# Reading an antibody interface, change by change

The target is a WXG100 family type VII secretion target from Chloroflexota, possibly one domain of it: MNDDITVMDLNATEDASMMLANVFDEIQKQMAMVQMALQFIEENGRGKWLDAVRDDVDMLQLQLTESAALTADISDYLFDMVNTFRGDSEYVDGDDLEDYE

The starting binder is an antibody Fv: VH: DVQLQESGPSLVKPSQTLSLTCSVTGDRLSRLRQSWIRKFPGNRLEYMGYVLPNGGRNYNPSLKSRISITRDTSKNQYYLDLNSVTTEDTATYYCANRRSDYWGQGTLVTVSA VL: DIVLTQSPATLSVTPGNSVSLSCRASQSVWLFQHWYQQKSHESPRLLIKFATTGESGIPSRFSGSGSGTDFTLSINSVETEDFGMYFCQQEDWVPATFGGGTKLEIK

Modelled complex:
């Protein structure tokens, strides 16, 4: 075993990437649901207390936006790594040509 | 390598249903968001809608009465049906995957009497 | 629907010069804004995602900035392969929408 050996379960890593892509989609759906809730409150209430609620919802949406972007970045990173390892495997290079005989 | 490919008729008559297929190479891309986007003459892009792996779907409201996006995971395909087409539906149709990171090459569909 | 207004519609530039392309949204889309390039006879290509993050393999001369309603794509030292159409997209609100595009052409 050499220090350069990397151990990665490519199928499991790809599955994790796709799970995170689906988490991204879910965060976007939750953000939409939060906006619908705010709209409902604004249509059924009035007063300065709504400004405070709106400010808090805006802060929540900003945090959810950053989390969604980070989730997508991690998903993309894992996806790209799997493609790289499948393309760069040294093991595949050694065996393919000898089987033609 | 082409990972997504659109197929279907290039000519459709007005009032008919436009039906297109997107074929996805490999299992990994078929488990993600699957979208249809079209480009009209004059370079205007329109996002038509998508389907999620869990079966959730979302359609552009301007098309909602006419559009259906479905999938067959056993074939790694997803489909666009657009009902009651007019000449204004003439466009190049693209399928796309994830956050539109991967696009097919596009297929021109002309709607003409 | 969220309207994305791209300006200018056409931008003529001499290779080697730098340019900026504008995209304005009719309401906040936070960071859910992306930039695409489309050259003749090609499918669109993702350049910048989430306003500022360059897609893997995209030359560093492309950069994005902005958040909320005002977004900018900057191309430092334009090269001849950069000419073509540039589209802004938002995906925060349903439906996702595209801007009308900016054509980058040789001066």
């Amino acid at each position: 075993m050499n220090d350069d050996i990397t151990v990665m379960d490519l199928n499991a890593t790809e599955d994790a990437s796709m799970m995170l892509a689906n988490v991204f989609d879910e965060i976007q759906k939750q953000m939409a649901m939060v906006q619908m809730a705010l709209q409902f409150i604004e249509e059924n209430g009035r007063g300065k207390w709504l400004d405070a609620v709106r400010d808090d919802v805006d802060m929540l949406q900003l945090q959810l936006t950053e989390s969604a972007a980070l989730t997508a970045d991690i998903s993309d990173y894992l996806f790209d790594m799997v493609n790289t390892f499948r393309g760069d495997s040294e093991y595949v290079d050694g065996d393919d040509l000898e089987d033609y005989e | 390598d082409v990972q997504l490919q659109e197929s279907g008729p290039s000519l459709v008559k007005p009032s008919q249903t436009l039906s297109l297929t997107c074929s996805v190479t490999g299992d990994r891309l078929s488990r993600l968001r699957q979208s249809w986007i079209r480009k009209f003459p004059g370079n205007r892009l329109e996002y038509m809608g998508y389907v999620l792996p869990n079966g959730g779907r979302n359609y552009n409201p301007s098309l909602k009465s006419r559009i259906s996006i479905t999938r067959d995971t056993s074939k790694n395909q997803y489909y666009l049906d657009l009902n009651s087409v007019t000449t204004e539906d003439t466009a190049t149709y693209y399928c796309a995957n994830r956050r539109s990171d991967y696009w097919g090459q596009g297929t021109l569909v002309t709607v003409s009497a | 629907d969220i309207v994305l207004t791209q300006s200018p519609a056409t931008l003529s530039v001499t290779p080697g010069n730098s340019v900026s392309l504008s995209c304005r949204a009719s309401q906040s889309v936070w960071l859910f804004q992306h930039w695409y390039q489309q050259k003749s006879h090609e499918s669109p290509r993702l350049l910048i995602k989430f306003a500022t993050t360059g897609e893997s393999g995209i030359p560093s001369r492309f950069s994005g900035s902005g958040s909320g309603t005002d977004f900018t794509l900057s191309i430092n030292s334009v090269e001849t392969e950069d000419f073509g159409m540039y589209f802004c997209q938002q995906e925060d609100w349903v439906p996702a929408t595209f801007g009308g595009g900016t054509k980058l052409e040789i001066k």

The site is helical. The heavy chain (HC) brings arginines to the target's acidic E14, D15, D25 and D76, while the light chain (LC) lays aromatic side chains against the target's F24, M31, L62 and T65. Binder residues carry HC or LC; unprefixed residues belong to the target. Numbering is sequential along each chain, with no antibody scheme applied.

All structures and outcomes here are computed predictions, not measurements. Each variant is built on and compared with the baseline, the best design so far.

## Variant 1

HC R28 and HC R31 in CDR-H1 both form salt bridges with E14. LC F32 in CDR-L1 rests on F24, Q28, M31, T65 and A68, and the backbone of LC E91 in CDR-L3 hydrogen-bonds to Q28. Do HC R28S, HC R31H, LC F32W and LC E91Q improve binding?

Result: No, predicted binding falls sharply. The model finds no reliable placement, so there are no new contacts to read. Removing both arginines facing E14 may contribute, but no change is isolated.

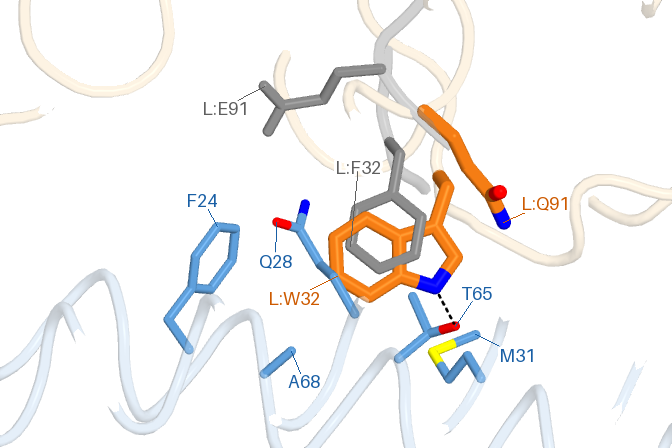
LC F32W and LC E91Q beside target F24, Q28, M31, T65 and A68, with old side chains gray, new ones orange and target residues blue. Dashes in these pictures mark polar contacts in a single prediction; a bond that most other predictions lack is treated as absent in the text.

## Variant 2

HC L52 in CDR-H2 leans on D25, and LC D92 in CDR-L3 just grazes M31. Would the variant with HC L52R and LC D92L bind more weakly or more strongly?

Result: More weakly, the model predicts. The complex is again too uncertain for contacts to explain why. The starting design remains the baseline.

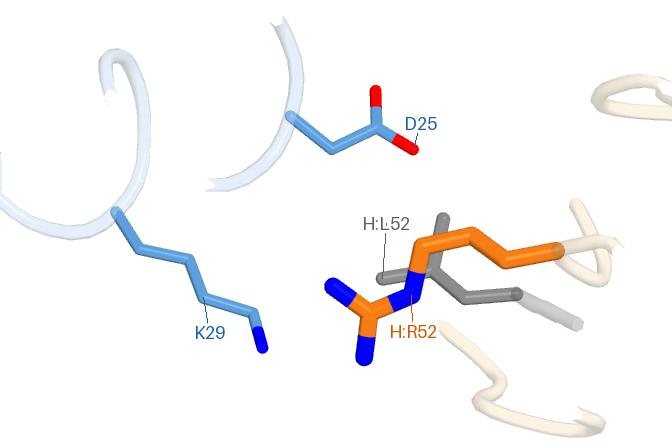
HC L52R beside target D25 and K29.

## Variant 3

LC F32 occupies the patch around F24 and T65, with LC D92 at its edge by M31. Could LC F32W and LC D92L cost the binder some grip?

Result: No, the predicted grip tightens, and both changes join the baseline. LC W32 keeps the phenylalanine's contacts and adds a hydrogen bond to T65, while LC L92 settles against M31. An indole offers a donor that phenylalanine lacks, and leucine probably suits methionine better than a charge does. Both changes appeared in losing variants, so their company matters.

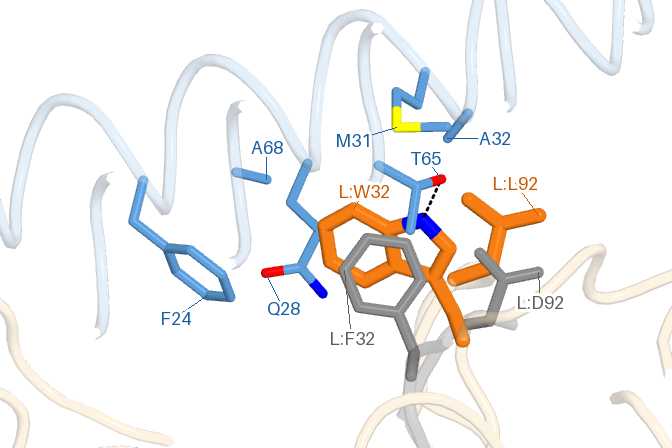
LC F32W and LC D92L among target F24, Q28, M31, A32, T65 and A68.

## Variant 4

HC L52 touches D25, and LC E91 reaches Q28 through its backbone. Is binding gained or reduced with HC L52R and LC E91Y?

Result: Reduced, in the prediction. HC R52 pairs with D25 but also approaches the positive K29, and HC N54 loses N22. LC Y91 keeps the backbone bond. The contacts leave it unclear which change outweighs the new salt bridge.

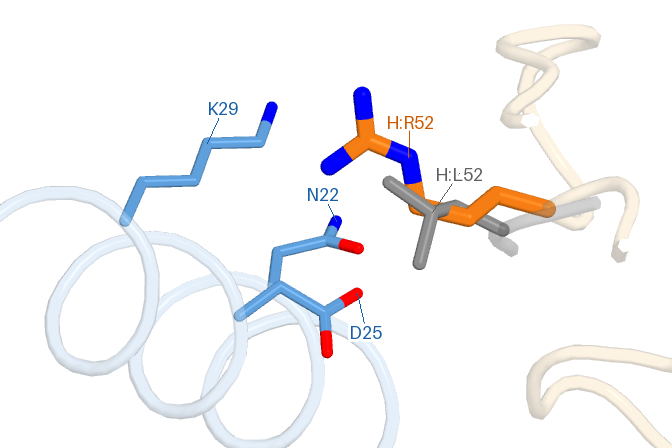
HC L52R near target N22, D25 and K29.

## Variant 5

HC L32 in CDR-H1 contacts M18 and F79, and HC P53 in CDR-H2 covers M18, A21 and N22. Would HC L32R and HC P53F help or hurt?

Result: Hurt, by a large predicted margin. HC R32 bridges to D76, but HC R98 in CDR-H3 loses its packing there and its salt bridge to D80. HC F53 retains only M18. The two arginines may be competing for one acidic patch.

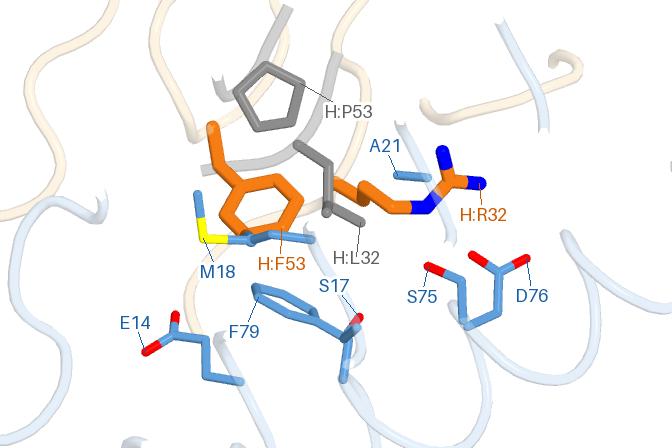
HC L32R and HC P53F with target E14, S17, M18, A21, S75, D76 and F79.

## Variant 6

HC L32 sits against M18 and F79, and HC Y50 in CDR-H2 against D25. Do HC L32F and HC Y50W make the binder bind better?

Result: No, it is predicted to bind worse. HC F32 adds A21, but HC W50 makes no lasting contact, and the links from HC N54 to N22 and HC R98 to D80 disappear. The larger rings may unsettle their neighbors.

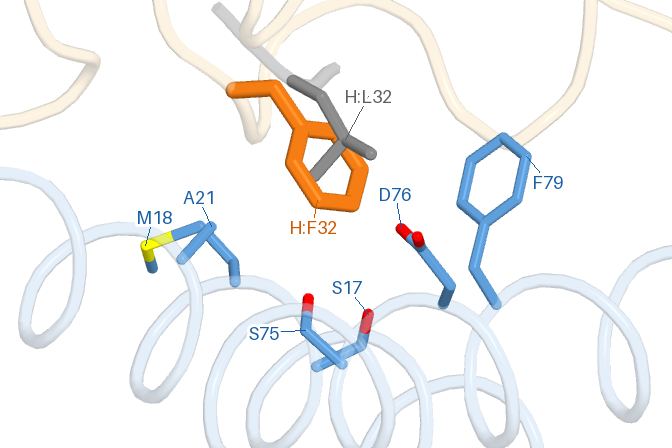
HC L32F among target S17, M18, A21, S75, D76 and F79.

## Variant 7

HC P53 touches M18, A21 and N22, while HC R98 bridges to D76 and D80. Would HC P53L with HC R98F make binding weaker or stronger?

Result: Much weaker, by prediction. The binder shifts, HC L53 keeps only M18, and HC F98 lies on A21 and F24. A ring cannot pair with aspartates, so this baseline may have lost an anchor.

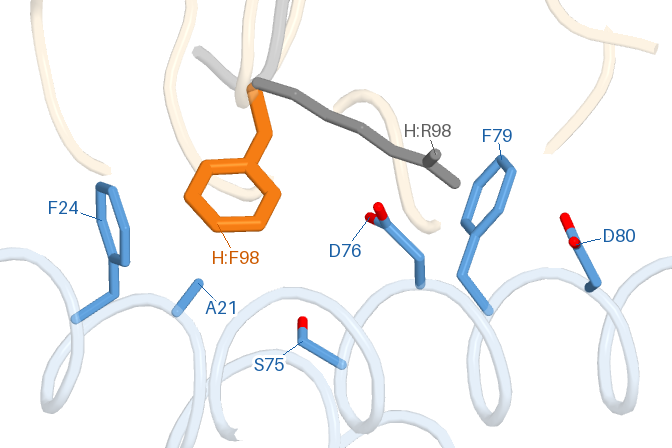
HC R98F with target A21, F24, S75, D76, F79 and D80.

## Variant 8

HC R28 contacts N83, including a backbone hydrogen bond, and HC D101 in CDR-H3 lies near the similarly charged D76. Could HC R28L and HC D101K loosen the grip?

Result: Yes, the modelled grip loosens. HC K101 pairs with D80 and HC L28 moves to M18, but the binder repositions, losing contacts from HC L32, HC P53 and HC N54. These losses may outweigh the improved charge match.

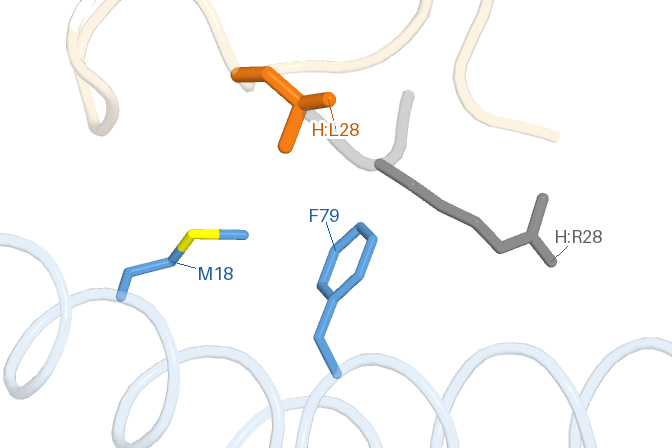
HC R28L near target M18 and F79, with the old binder overlaid on the new pose.

## Variant 9

HC L32 touches M18 and F79; HC R99 in CDR-H3 touches F24 and A72 and bridges to D76. LC Q27 in CDR-L1 hydrogen-bonds to Q39, and LC L92 meets M31. Is binding gained or reduced with HC L32M, HC R99W, LC Q27L and LC L92S?

Result: Greatly reduced, the model suggests. In a shifted pose, HC W99 keeps the packing without the salt bridge, HC M32 only brushes A21 and S75, and LC L27 and LC S92 disengage. The cost is probably shared among several lost contacts.

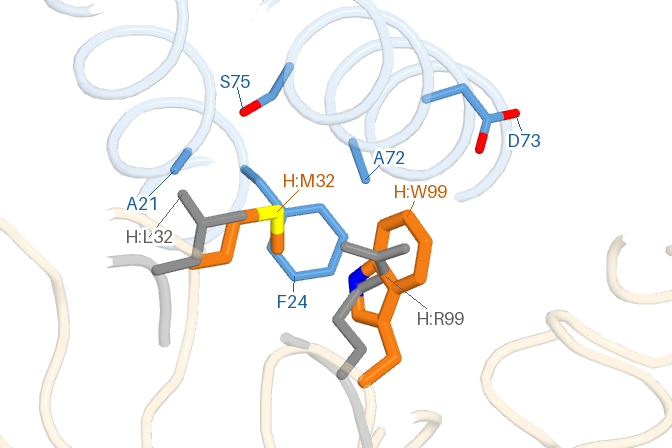
HC L32M and HC R99W near target A21, F24, A72, D73 and S75, with the old binder overlaid on the new pose.

## Variant 10

HC R31 bridges to E14 and touches M18, HC L52 meets D25, and HC P53 covers M18, A21 and N22. LC T53 in CDR-L2 has no stable contact. Would HC R31H, HC L52R, HC P53F and LC T53K help or hurt?

Result: Help, as predicted here, and all four enter the baseline. HC H31 hydrogen-bonds to S17 and nestles against M18 and F79. HC R52 bonds to N22 and pairs with D25, while HC F53 covers M18 and N22. LC K53 reaches A69 and bridges to E66. The three HC changes each appeared in losing variants, so the benefit may depend on their fit together or on the new lysine.

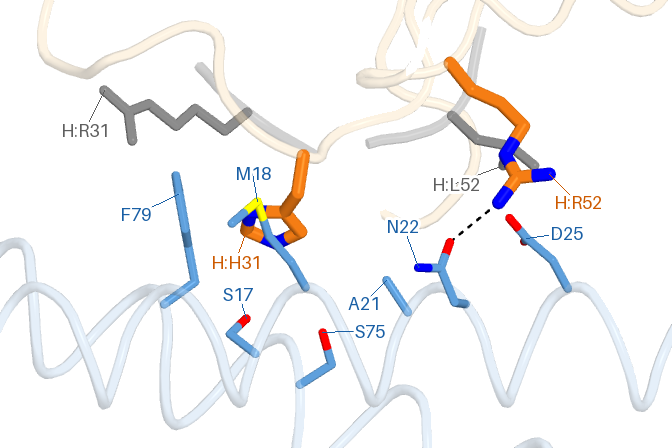
HC R31H and HC L52R with target S17, M18, A21, N22, D25, S75 and F79.

## Variant 11

HC R98 now has no persistent contact, while LC K53 engages E66 and A69. Do HC R98G and LC K53I improve binding?

Result: No, predicted binding drops. Neither new residue holds the target, and HC D27 loses its hydrogen bond to N83. The missing E66 salt bridge is a plausible cause, though glycine could also loosen CDR-H3.

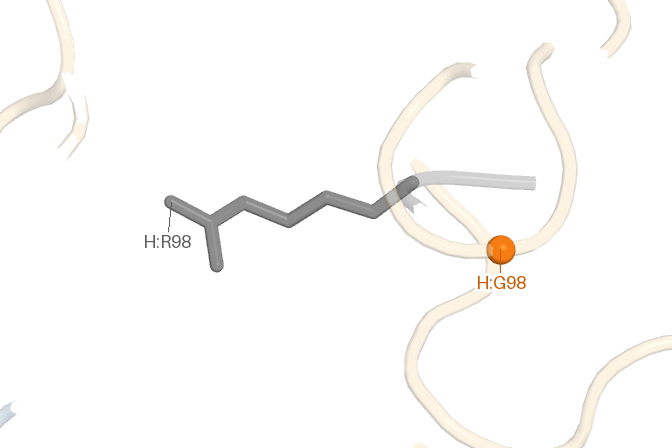
HC R98G, with the old binder overlaid on the new pose and no target residue close enough to draw.

## Variant 12

LC W30 in CDR-L1 spans M31, V34, Q35, V57 and Q61, and LC W93 in CDR-L3 covers Q35 and M36. Would LC W30L with LC W93Y bind more weakly or more strongly?

Result: Probably neither; the predictions are roughly equal, and the baseline stays. LC L30 touches Q35, Q61 and L62, and LC Y93 keeps Q35. This surface seems to tolerate smaller side chains that still pack.

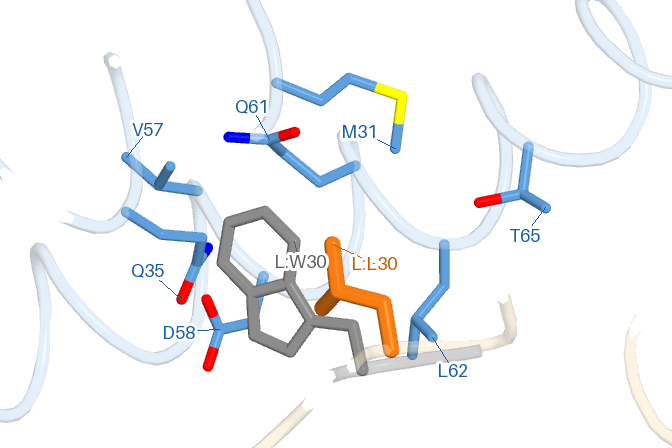
LC W30L among target M31, Q35, V57, D58, Q61, L62 and T65.

## Variant 13

In this baseline, neither HC L32 nor HC R57 in CDR-H2 stays in contact with the target. Could HC L32R and HC R57T cost some grip?

Result: No, the computed grip tightens, and both are kept. HC R32 touches A72 and bridges to D76, while HC R99 leaves F24 for F79 and D80. HC T57 remains out of contact. Unlike in variant 5, HC L32 had no packing to lose and HC R98 had already disengaged, which may explain the different outcome.

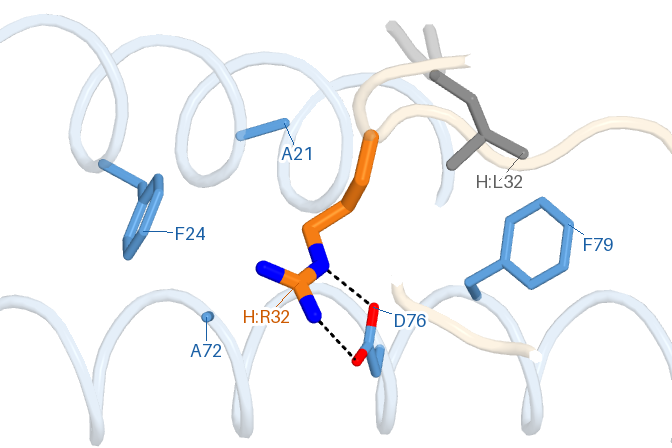
HC L32R with target A21, F24, A72, D76 and F79.

## Variant 14

HC R32 pairs with D76, HC R99 pairs with D80, HC F53 covers M18 and N22, and LC S28 in CDR-L1 skims Q35. Is binding gained or reduced with HC R32T, HC F53V, HC R99T and LC S28F?

Result: Reduced, steeply so in the model. HC T32 touches A21, HC V53 keeps only M18, and LC F28 rests on Q35. HC T99 hydrogen-bonds to D76, probably a poor substitute for two salt bridges. Hydrogen bonds to N83 also vanish.

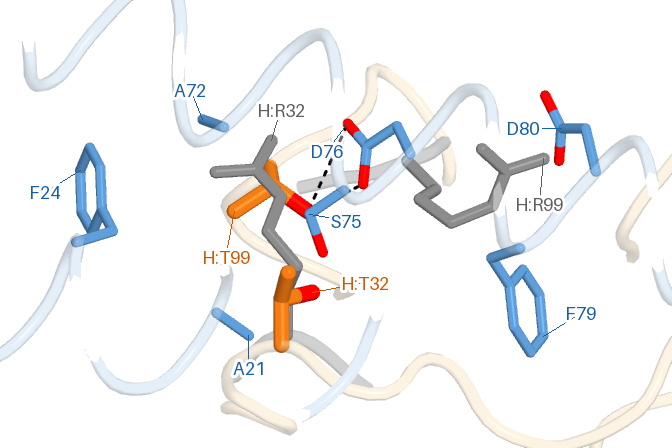
HC R32T and HC R99T with target A21, F24, A72, S75, D76, F79 and D80.

## Variant 15

In CDR-H1, HC S30 grazes F79, HC R32 bridges to D76, and HC R33 binds D25 and Q28. HC F53 lies on M18 and N22. Would HC S30G, HC R32E, HC R33N and HC F53L help or hurt?

Result: Hurt, with a large predicted loss. HC E32 puts negative charge beside D76, HC N33 lets go, and HC L53 keeps only M18; HC G30 still grazes F79. HC R28 abandons E14 and N83 for D76 and D80. Repulsion and lost anchors likely combine.

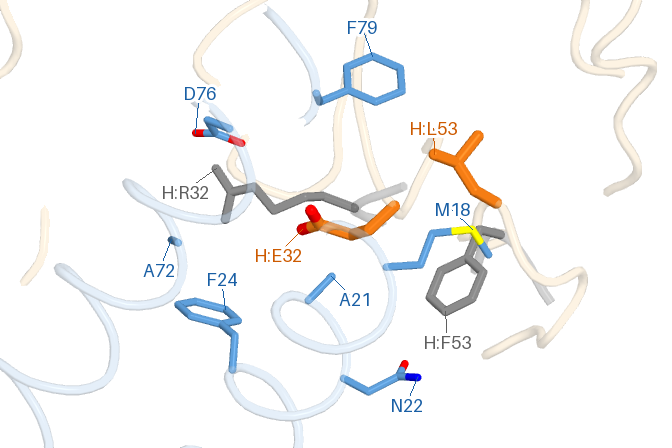
HC R32E and HC F53L with target M18, A21, N22, F24, A72, D76 and F79.

## Variant 16

In CDR-L3, LC W93 covers A32, Q35 and M36, while LC A96 makes no regular contact. Do LC W93I and LC A96F make the binder bind better?

Result: Yes, predicted binding rises, and both are kept. LC I93 retains A32 and M36, and LC F96 reaches Q28. LC L92 takes over the backbone bond to Q28 from LC E91, and HC R99 adds a bridge to D76. Redistributing bulk may seat the loop better.

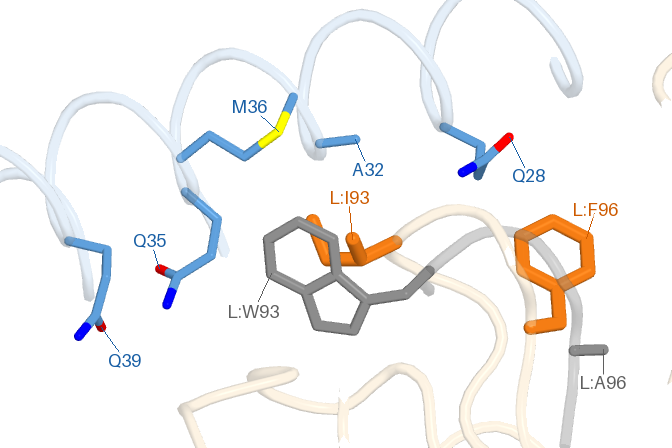
LC W93I and LC A96F with target Q28, A32, Q35, M36 and Q39.

## What this target wants

Variant 16 is the best design, with a confidently modelled interface and much better predicted binding than the start: VH: DVQLQESGPSLVKPSQTLSLTCSVTGDRLSHRRQSWIRKFPGNRLEYMGYVRFNGGTNYNPSLKSRISITRDTSKNQYYLDLNSVTTEDTATYYCANRRSDYWGQGTLVTVSA VL: DIVLTQSPATLSVTPGNSVSLSCRASQSVWLWQHWYQQKSHESPRLLIKFATKGESGIPSRFSGSGSGTDFTLSINSVETEDFGMYFCQQELIVPFTFGGGTKLEIK

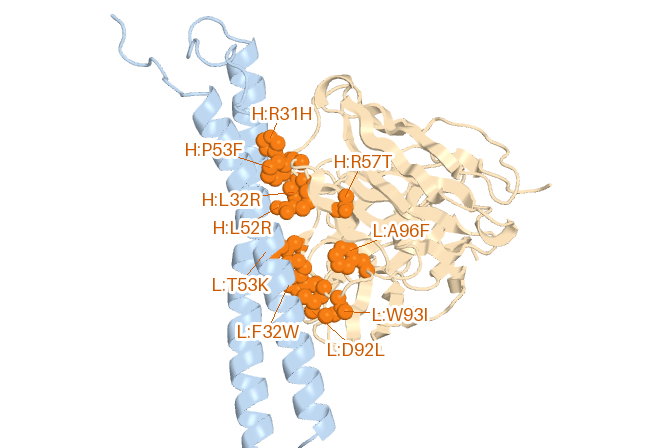
The final complex, target pale blue and binder pale orange, with side chains that differ from the start as orange spheres.

The predictions favor positive side chains facing the target's acids: HC R28 at E14, HC R33 and HC R52 at D25, HC R32 and HC R99 at D76 and D80, and LC K49 and LC K53 at D73 and E66. Around M18, they favor the rings of HC H31 and HC F53.

Across the surface from F24 to M36 and around T65, they favor aromatic and aliphatic packing from LC W32, LC F50, LC L92, LC I93 and LC F96, with the tryptophan also hydrogen-bonding to T65. LC positions 30 and 93 appear to allow some variety.

The predictions argue against an acid beside D76, stripping charge from engaged arginines or lysines, and crowding an acidic patch that is already paired. These preferences come from combined changes, and a new salt bridge is best judged alongside the contacts it displaces.